Client: The target is the Impact N-terminal domain-containing protein: MRVTATAEFKLTVERSRFHALLFPAADEEEVTVVIKRRRGELRKANHHCWAMRCRNDAGGLVERSRDDGEVGHPGRVLLELLRREDLEGGILVSRVFGGVKLGVGGVSRAFRQACEGALTAYRSLPARR

The starting minibinder is: GEIILQKWLREEYDEDGILVYRNLIEFILINDTDFKFVILEYRLNVKTGRVTIDLDIEKYPISQLPEIKPKFIEKYVN

Consultant: Every structure here, and every gain, loss or tie, is computed rather than measured.

Client: True or false: the binder substitution D56H would outperform the starting design.

Consultant: True, it is predicted to bind better and becomes the template, the design that further steps build on. H56 still rests against target R64 but gives up the aspartate's salt bridges to target R64 and R66. Elsewhere, binder I53 and L55 lose contacts, while binder R50 gains a salt bridge to target D68 and hydrogen bonds to the target backbone, so the benefit may come from the strand settling differently.

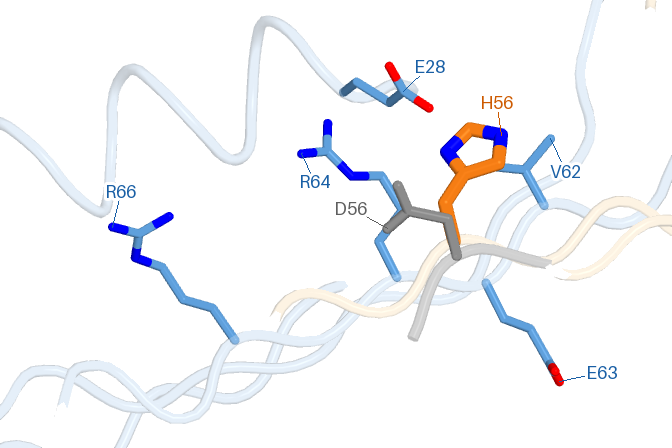
D56H near target R64 and R66, with the old side chain gray, the new one orange and target residues blue. Dashes in these pictures mark polar contacts in a single prediction; only those that persist from model to model count as bonds in the text.

Client: Is T52I worth synthesizing if my goal is tighter binding?

Consultant: No, it is predicted to bind worse. Isoleucine keeps threonine's contact with target R66 and also reaches D68, so the contacts don't explain the decline.

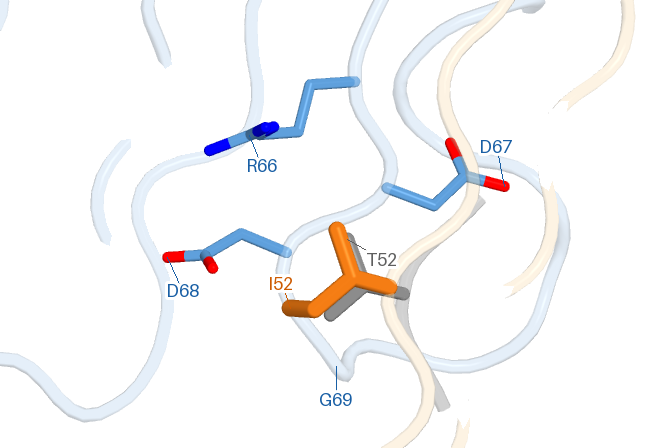
T52I beside target R66 and D68.

Client: Is binding lost with Y60D?

Consultant: Yes, predicted binding declines sharply, and the binder can't be placed reliably. The tyrosine hydrogen-bonds to target N56 and lies against G60; a short, charged aspartate probably can't do both.

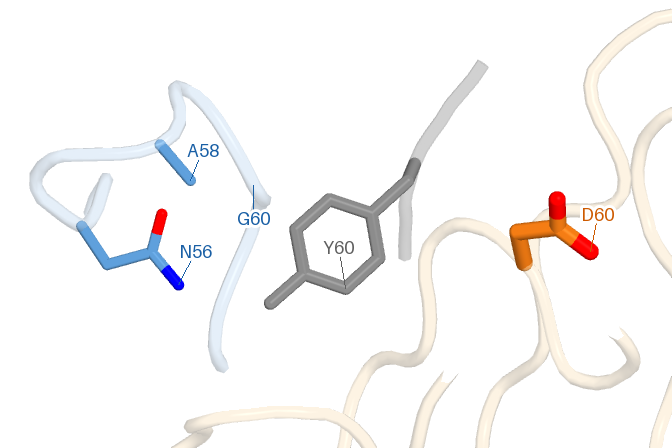
Y60D laid onto the template's pose, near target N56 and G60.

Client: True or false: Y60F would outperform the template.

Consultant: False, it is predicted to do far worse, again with no dependable bound structure. Phenylalanine keeps the ring but lacks the hydroxyl, which suggests that the hydrogen bond to target N56 matters.

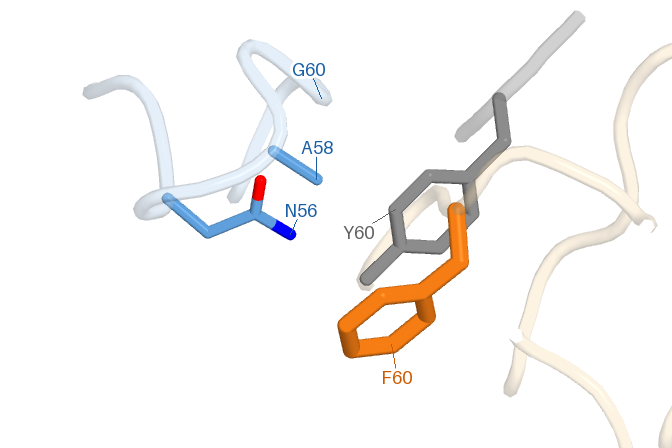
Y60F with target N56, A58 and G60.

Client: Is K59Y worth making for tighter binding?

Consultant: Yes, likely so: predicted binding improves, and this becomes the template. Position 59 keeps its backbone hydrogen bond to target L61, while the tyrosine adds packing against L61 and E63 and a hydrogen bond to E63. A ring with a polar tip seems to suit this partly greasy, partly charged patch.

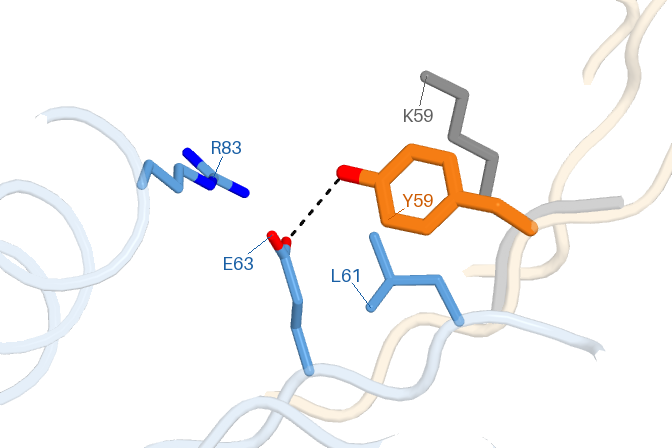
K59Y beside target L61 and E63.

Client: Is binding lost with T52I and I53T together?

Consultant: No, a gain is predicted, and both enter the template. Position 52 still touches target R66, and 53 keeps its backbone bond to target D67 but stops packing against it. Binder D54 also stops packing against target R66. These contacts don't explain the gain. T52I alone hurts on an earlier template and I53T has no step of its own, so the credit stays with the pair.

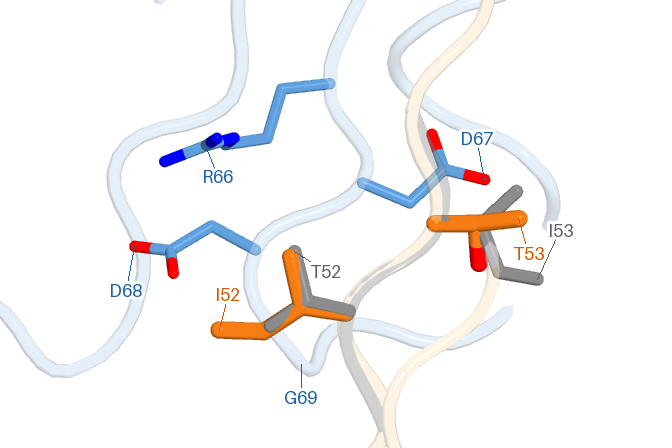
T52I and I53T along target R66, D67 and D68.

Client: True or false: D54N with Y59I would beat the template.

Consultant: False, the pair is expected to underperform. At 54, a salt bridge to target R66 becomes a hydrogen bond. At 59, isoleucine holds on to target L61 but loses both contacts with E63. Either substitution could be responsible.

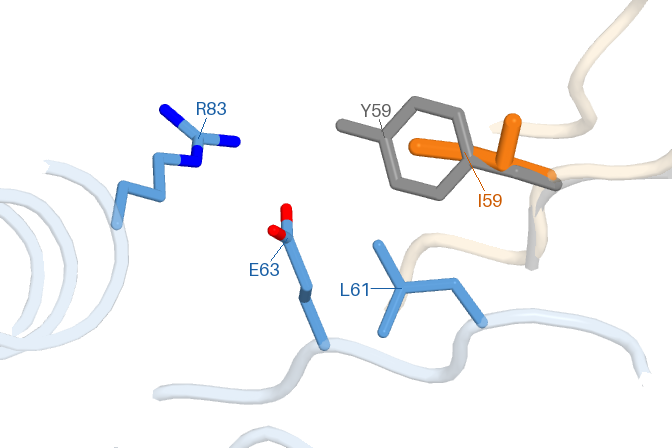
Y59I near target L61 and E63.

Client: Is I57N worth synthesizing?

Consultant: No, its predicted binding is far worse. Asparagine keeps the backbone bond to target E63 and even adds another hydrogen bond to it. Isoleucine is hydrophobic and favors strands, and losing those qualities may cost more than the new bond repays.

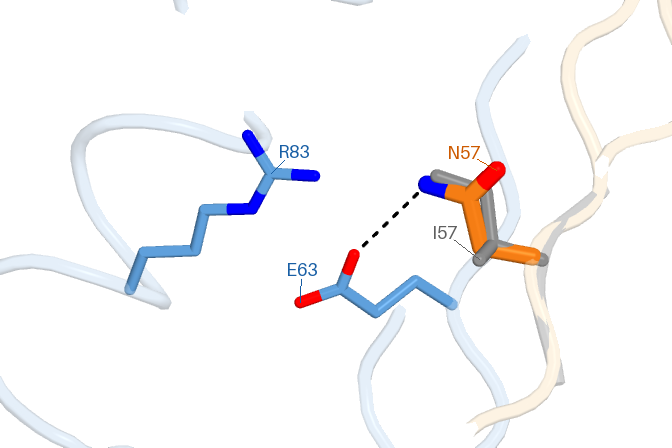
I57N with target E63 and R83.

Client: Is binding lost with H56E?

Consultant: Yes, modelled binding falls steeply, with no trustworthy placement on the target. Histidine lies against target R64, where an acid might look attractive. Yet aspartate and glutamate both trail histidine, suggesting that negative charge is unwelcome at this position.

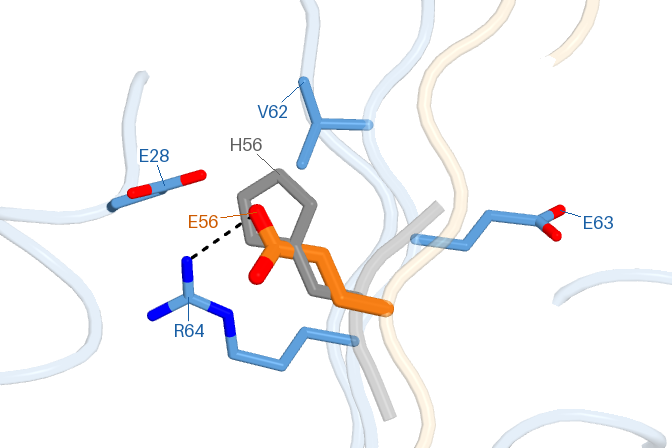
H56E near target E28, V62 and R64.

Client: True or false: I57M would outperform the template.

Consultant: False, it is predicted to fall far behind. The backbone bond to target E63 survives, but binder Q64 loses its hydrogen bond to the backbone of target A58, despite added contacts along the binder strand. Methionine is hydrophobic but flexible and unbranched, so shape probably matters here.

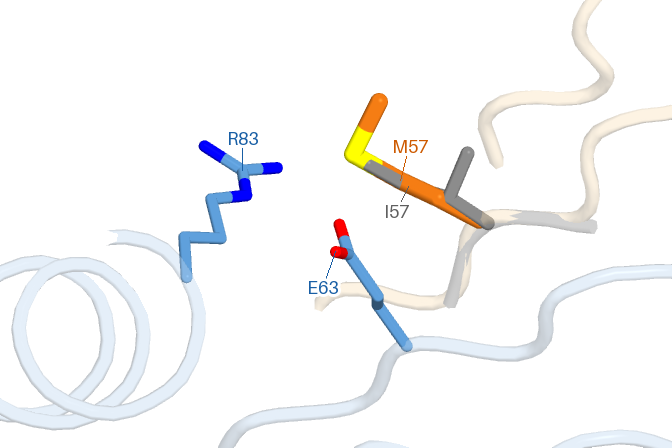
I57M beside target E63 and R83.

Client: Is N31S with Y59R worth making?

Consultant: No, expect much weaker binding. Binder position 31 has no lasting contact with the target either way. Arginine at 59 stays against target L61 but loses tyrosine's packing and hydrogen bond with E63. That is a plausible cause, though this step can't separate the substitutions.

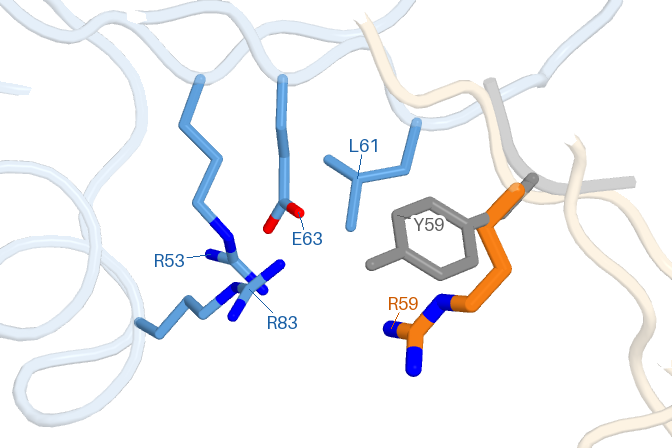
Y59R among target R53, L61, E63 and R83.

Client: Is binding lost with V51Q and T53H?

Consultant: No, it is predicted to be preserved, and the template stays as it is. Both positions keep their backbone bonds, to target G69 and D67 respectively, and histidine adds packing on D67. Pairing through the backbone may explain the tolerance for different side chains.

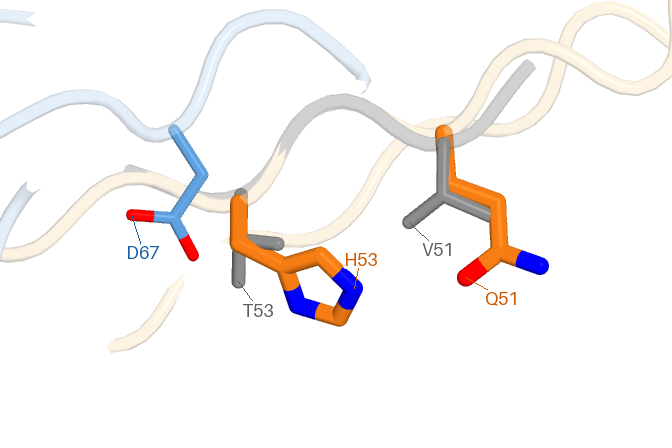
V51Q and T53H with target D67.

Client: True or false: E58L would beat the template.

Consultant: False, its computed binding is much worse. Leucine touches target V62 as glutamate does, but binder Y60 loses its packing on target G60, and binder Q64 its bond to target A58. The substitution may unsettle that end of the interface.

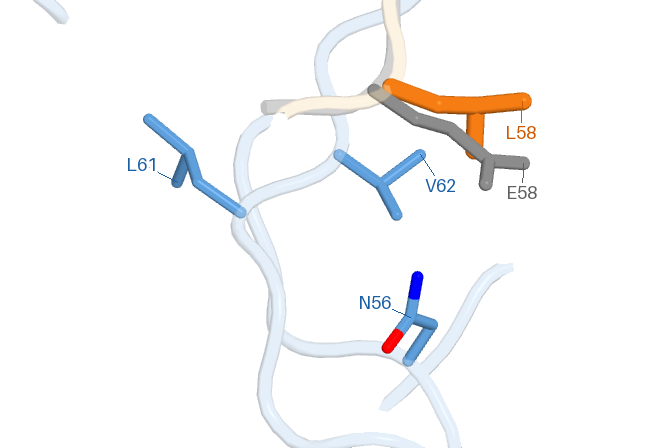
E58L near target N56, L61 and V62.

Client: Is Y59R alone worth synthesizing?

Consultant: No, it is predicted to bind far worse even without N31S. Of tyrosine's contacts, only the backbone bond to target L61 remains, and binder Q64 lets go of target A58. Despite its charge, arginine forms no salt bridge with target E63.

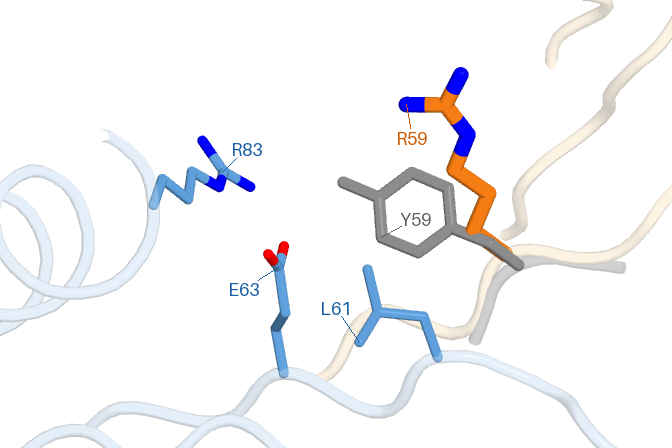
Y59R beside target L61 and E63.

Client: Is binding lost with R50H?

Consultant: No, predicted binding is about the same, so the template keeps R50. Arginine bonds to the backbone of target N46 and D68 and forms a salt bridge with D68. Histidine instead hydrogen-bonds to D68 and packs against it, while keeping contact with target G69, apparently an even trade.

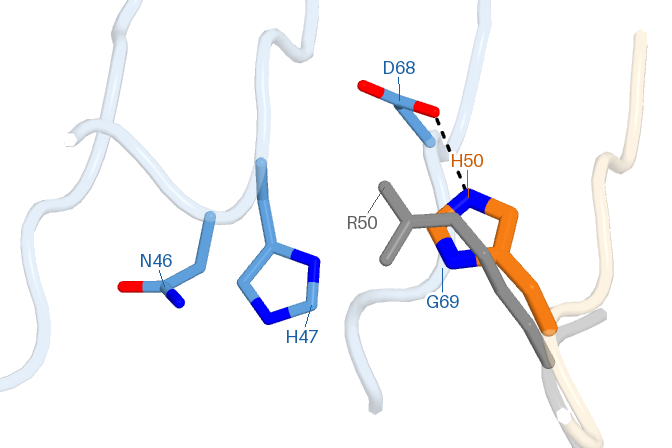
R50H among target N46, D68 and G69.

Client: True or false: I57V would outperform the template.

Consultant: False, the two are predicted to tie, and I57 stays. The backbone bond to target E63 is unchanged. Valine, like isoleucine, is hydrophobic and branches at the beta carbon, a strand-favoring shape that asparagine and methionine lack and that this position seems to need.

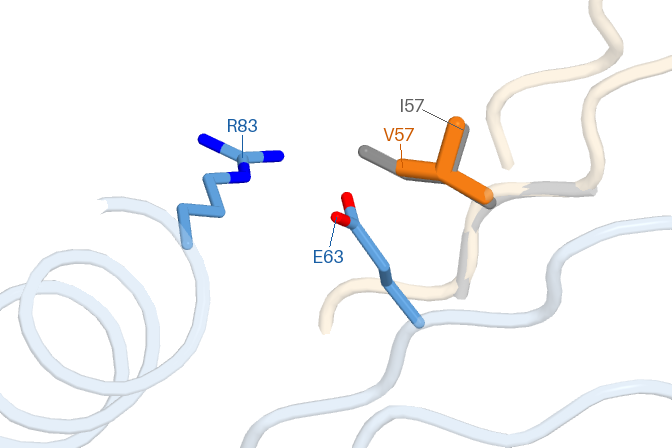
I57V with target E63 and R83.

Client: Is V51R with I57N worth making?

Consultant: No, predicted binding is far weaker. The backbone bonds to target G69 and E63 persist, and asparagine again adds a bond to E63. However, binder R43 comes close to the like-charged target R66, and binder Q64 loses target A58. I57N is very damaging alone, so V51R's share is unclear.

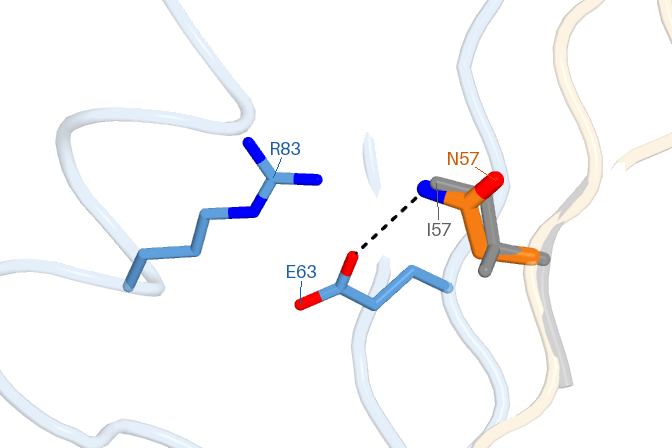
I57N near target E63 and R83.

Client: Is binding lost with R50V and I57A?

Consultant: Yes, a large decline is predicted. Valine at 50 only grazes target G69 and loses arginine's bonds to N46 and D68. Binder V51 unpairs from target G69, and binder Q64 loses target A58. Alanine keeps the backbone bond to target E63 but lacks beta branching. Either substitution may contribute.

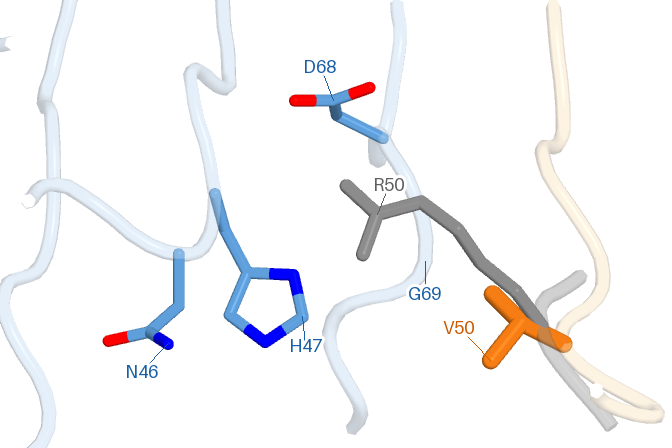
R50V among target N46, D68 and G69.

Client: True or false: Y59K would outperform the template.

Consultant: False, restoring the original lysine is predicted to be far worse. It keeps the contacts with target L61 but loses those with E63, and binder Q64 again releases target A58. As with arginine, positive charge seems no replacement for tyrosine's ring and hydroxyl.

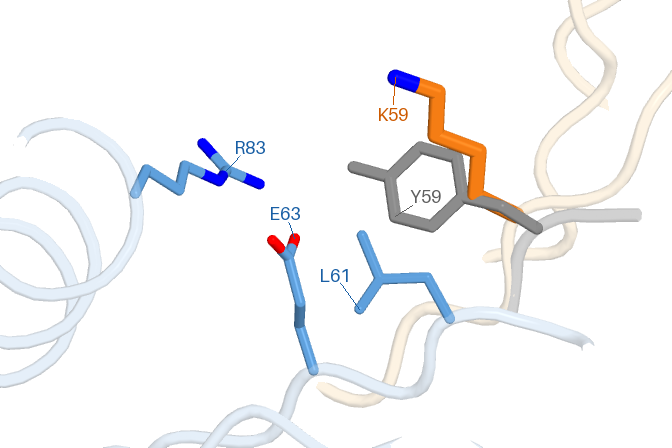
Y59K beside target L61 and E63.

Client: Which design comes out best overall?

Consultant: The template carrying T52I, I53T, D56H and K59Y, which is predicted to bind far better than the start, with a confidently modelled interface: GEIILQKWLREEYDEDGILVYRNLIEFILINDTDFKFVILEYRLNVKTGRVITDLHIEYYPISQLPEIKPKFIEKYVN

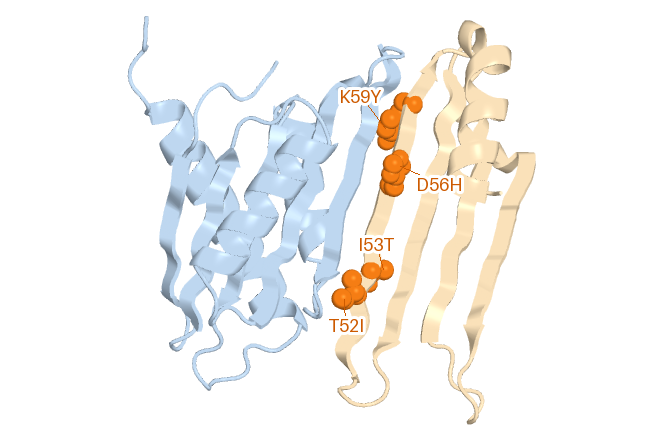
The final complex, with the target pale blue, the binder pale orange and the side chains from T52I, I53T, D56H and K59Y as orange spheres.

Client: What does this target want from a binder?

Consultant: The predictions favor strand-to-strand pairing, with positions 51, 53, 55, 57 and 59 of the binder's fourth strand bonded backbone to backbone with target G69, D67, S65, E63 and L61. They favor tyrosine at 59 for target L61 and E63, tyrosine at 60 for target N56 and G60, a beta-branched hydrophobic residue at 57, histidine at 56 against target R64, and glutamate over leucine at 58.

The other end looks more forgiving. Arginine or histidine at 50 can engage target D68, and 51 and 53 accept glutamine and histidine together. Binder I52 and T53 are favored as a pair, beside D54's salt bridge to target R66.

The predictions argue against acids at 56, asparagine or methionine at 57, lysine or arginine at 59, and aspartate or phenylalanine at 60. Many poor variants also lose the bond from binder Q64 to target A58, so it is worth watching. Avoid choosing a residue just for an opposite charge or an extra hydrogen bond, since neither reliably improves predicted binding here.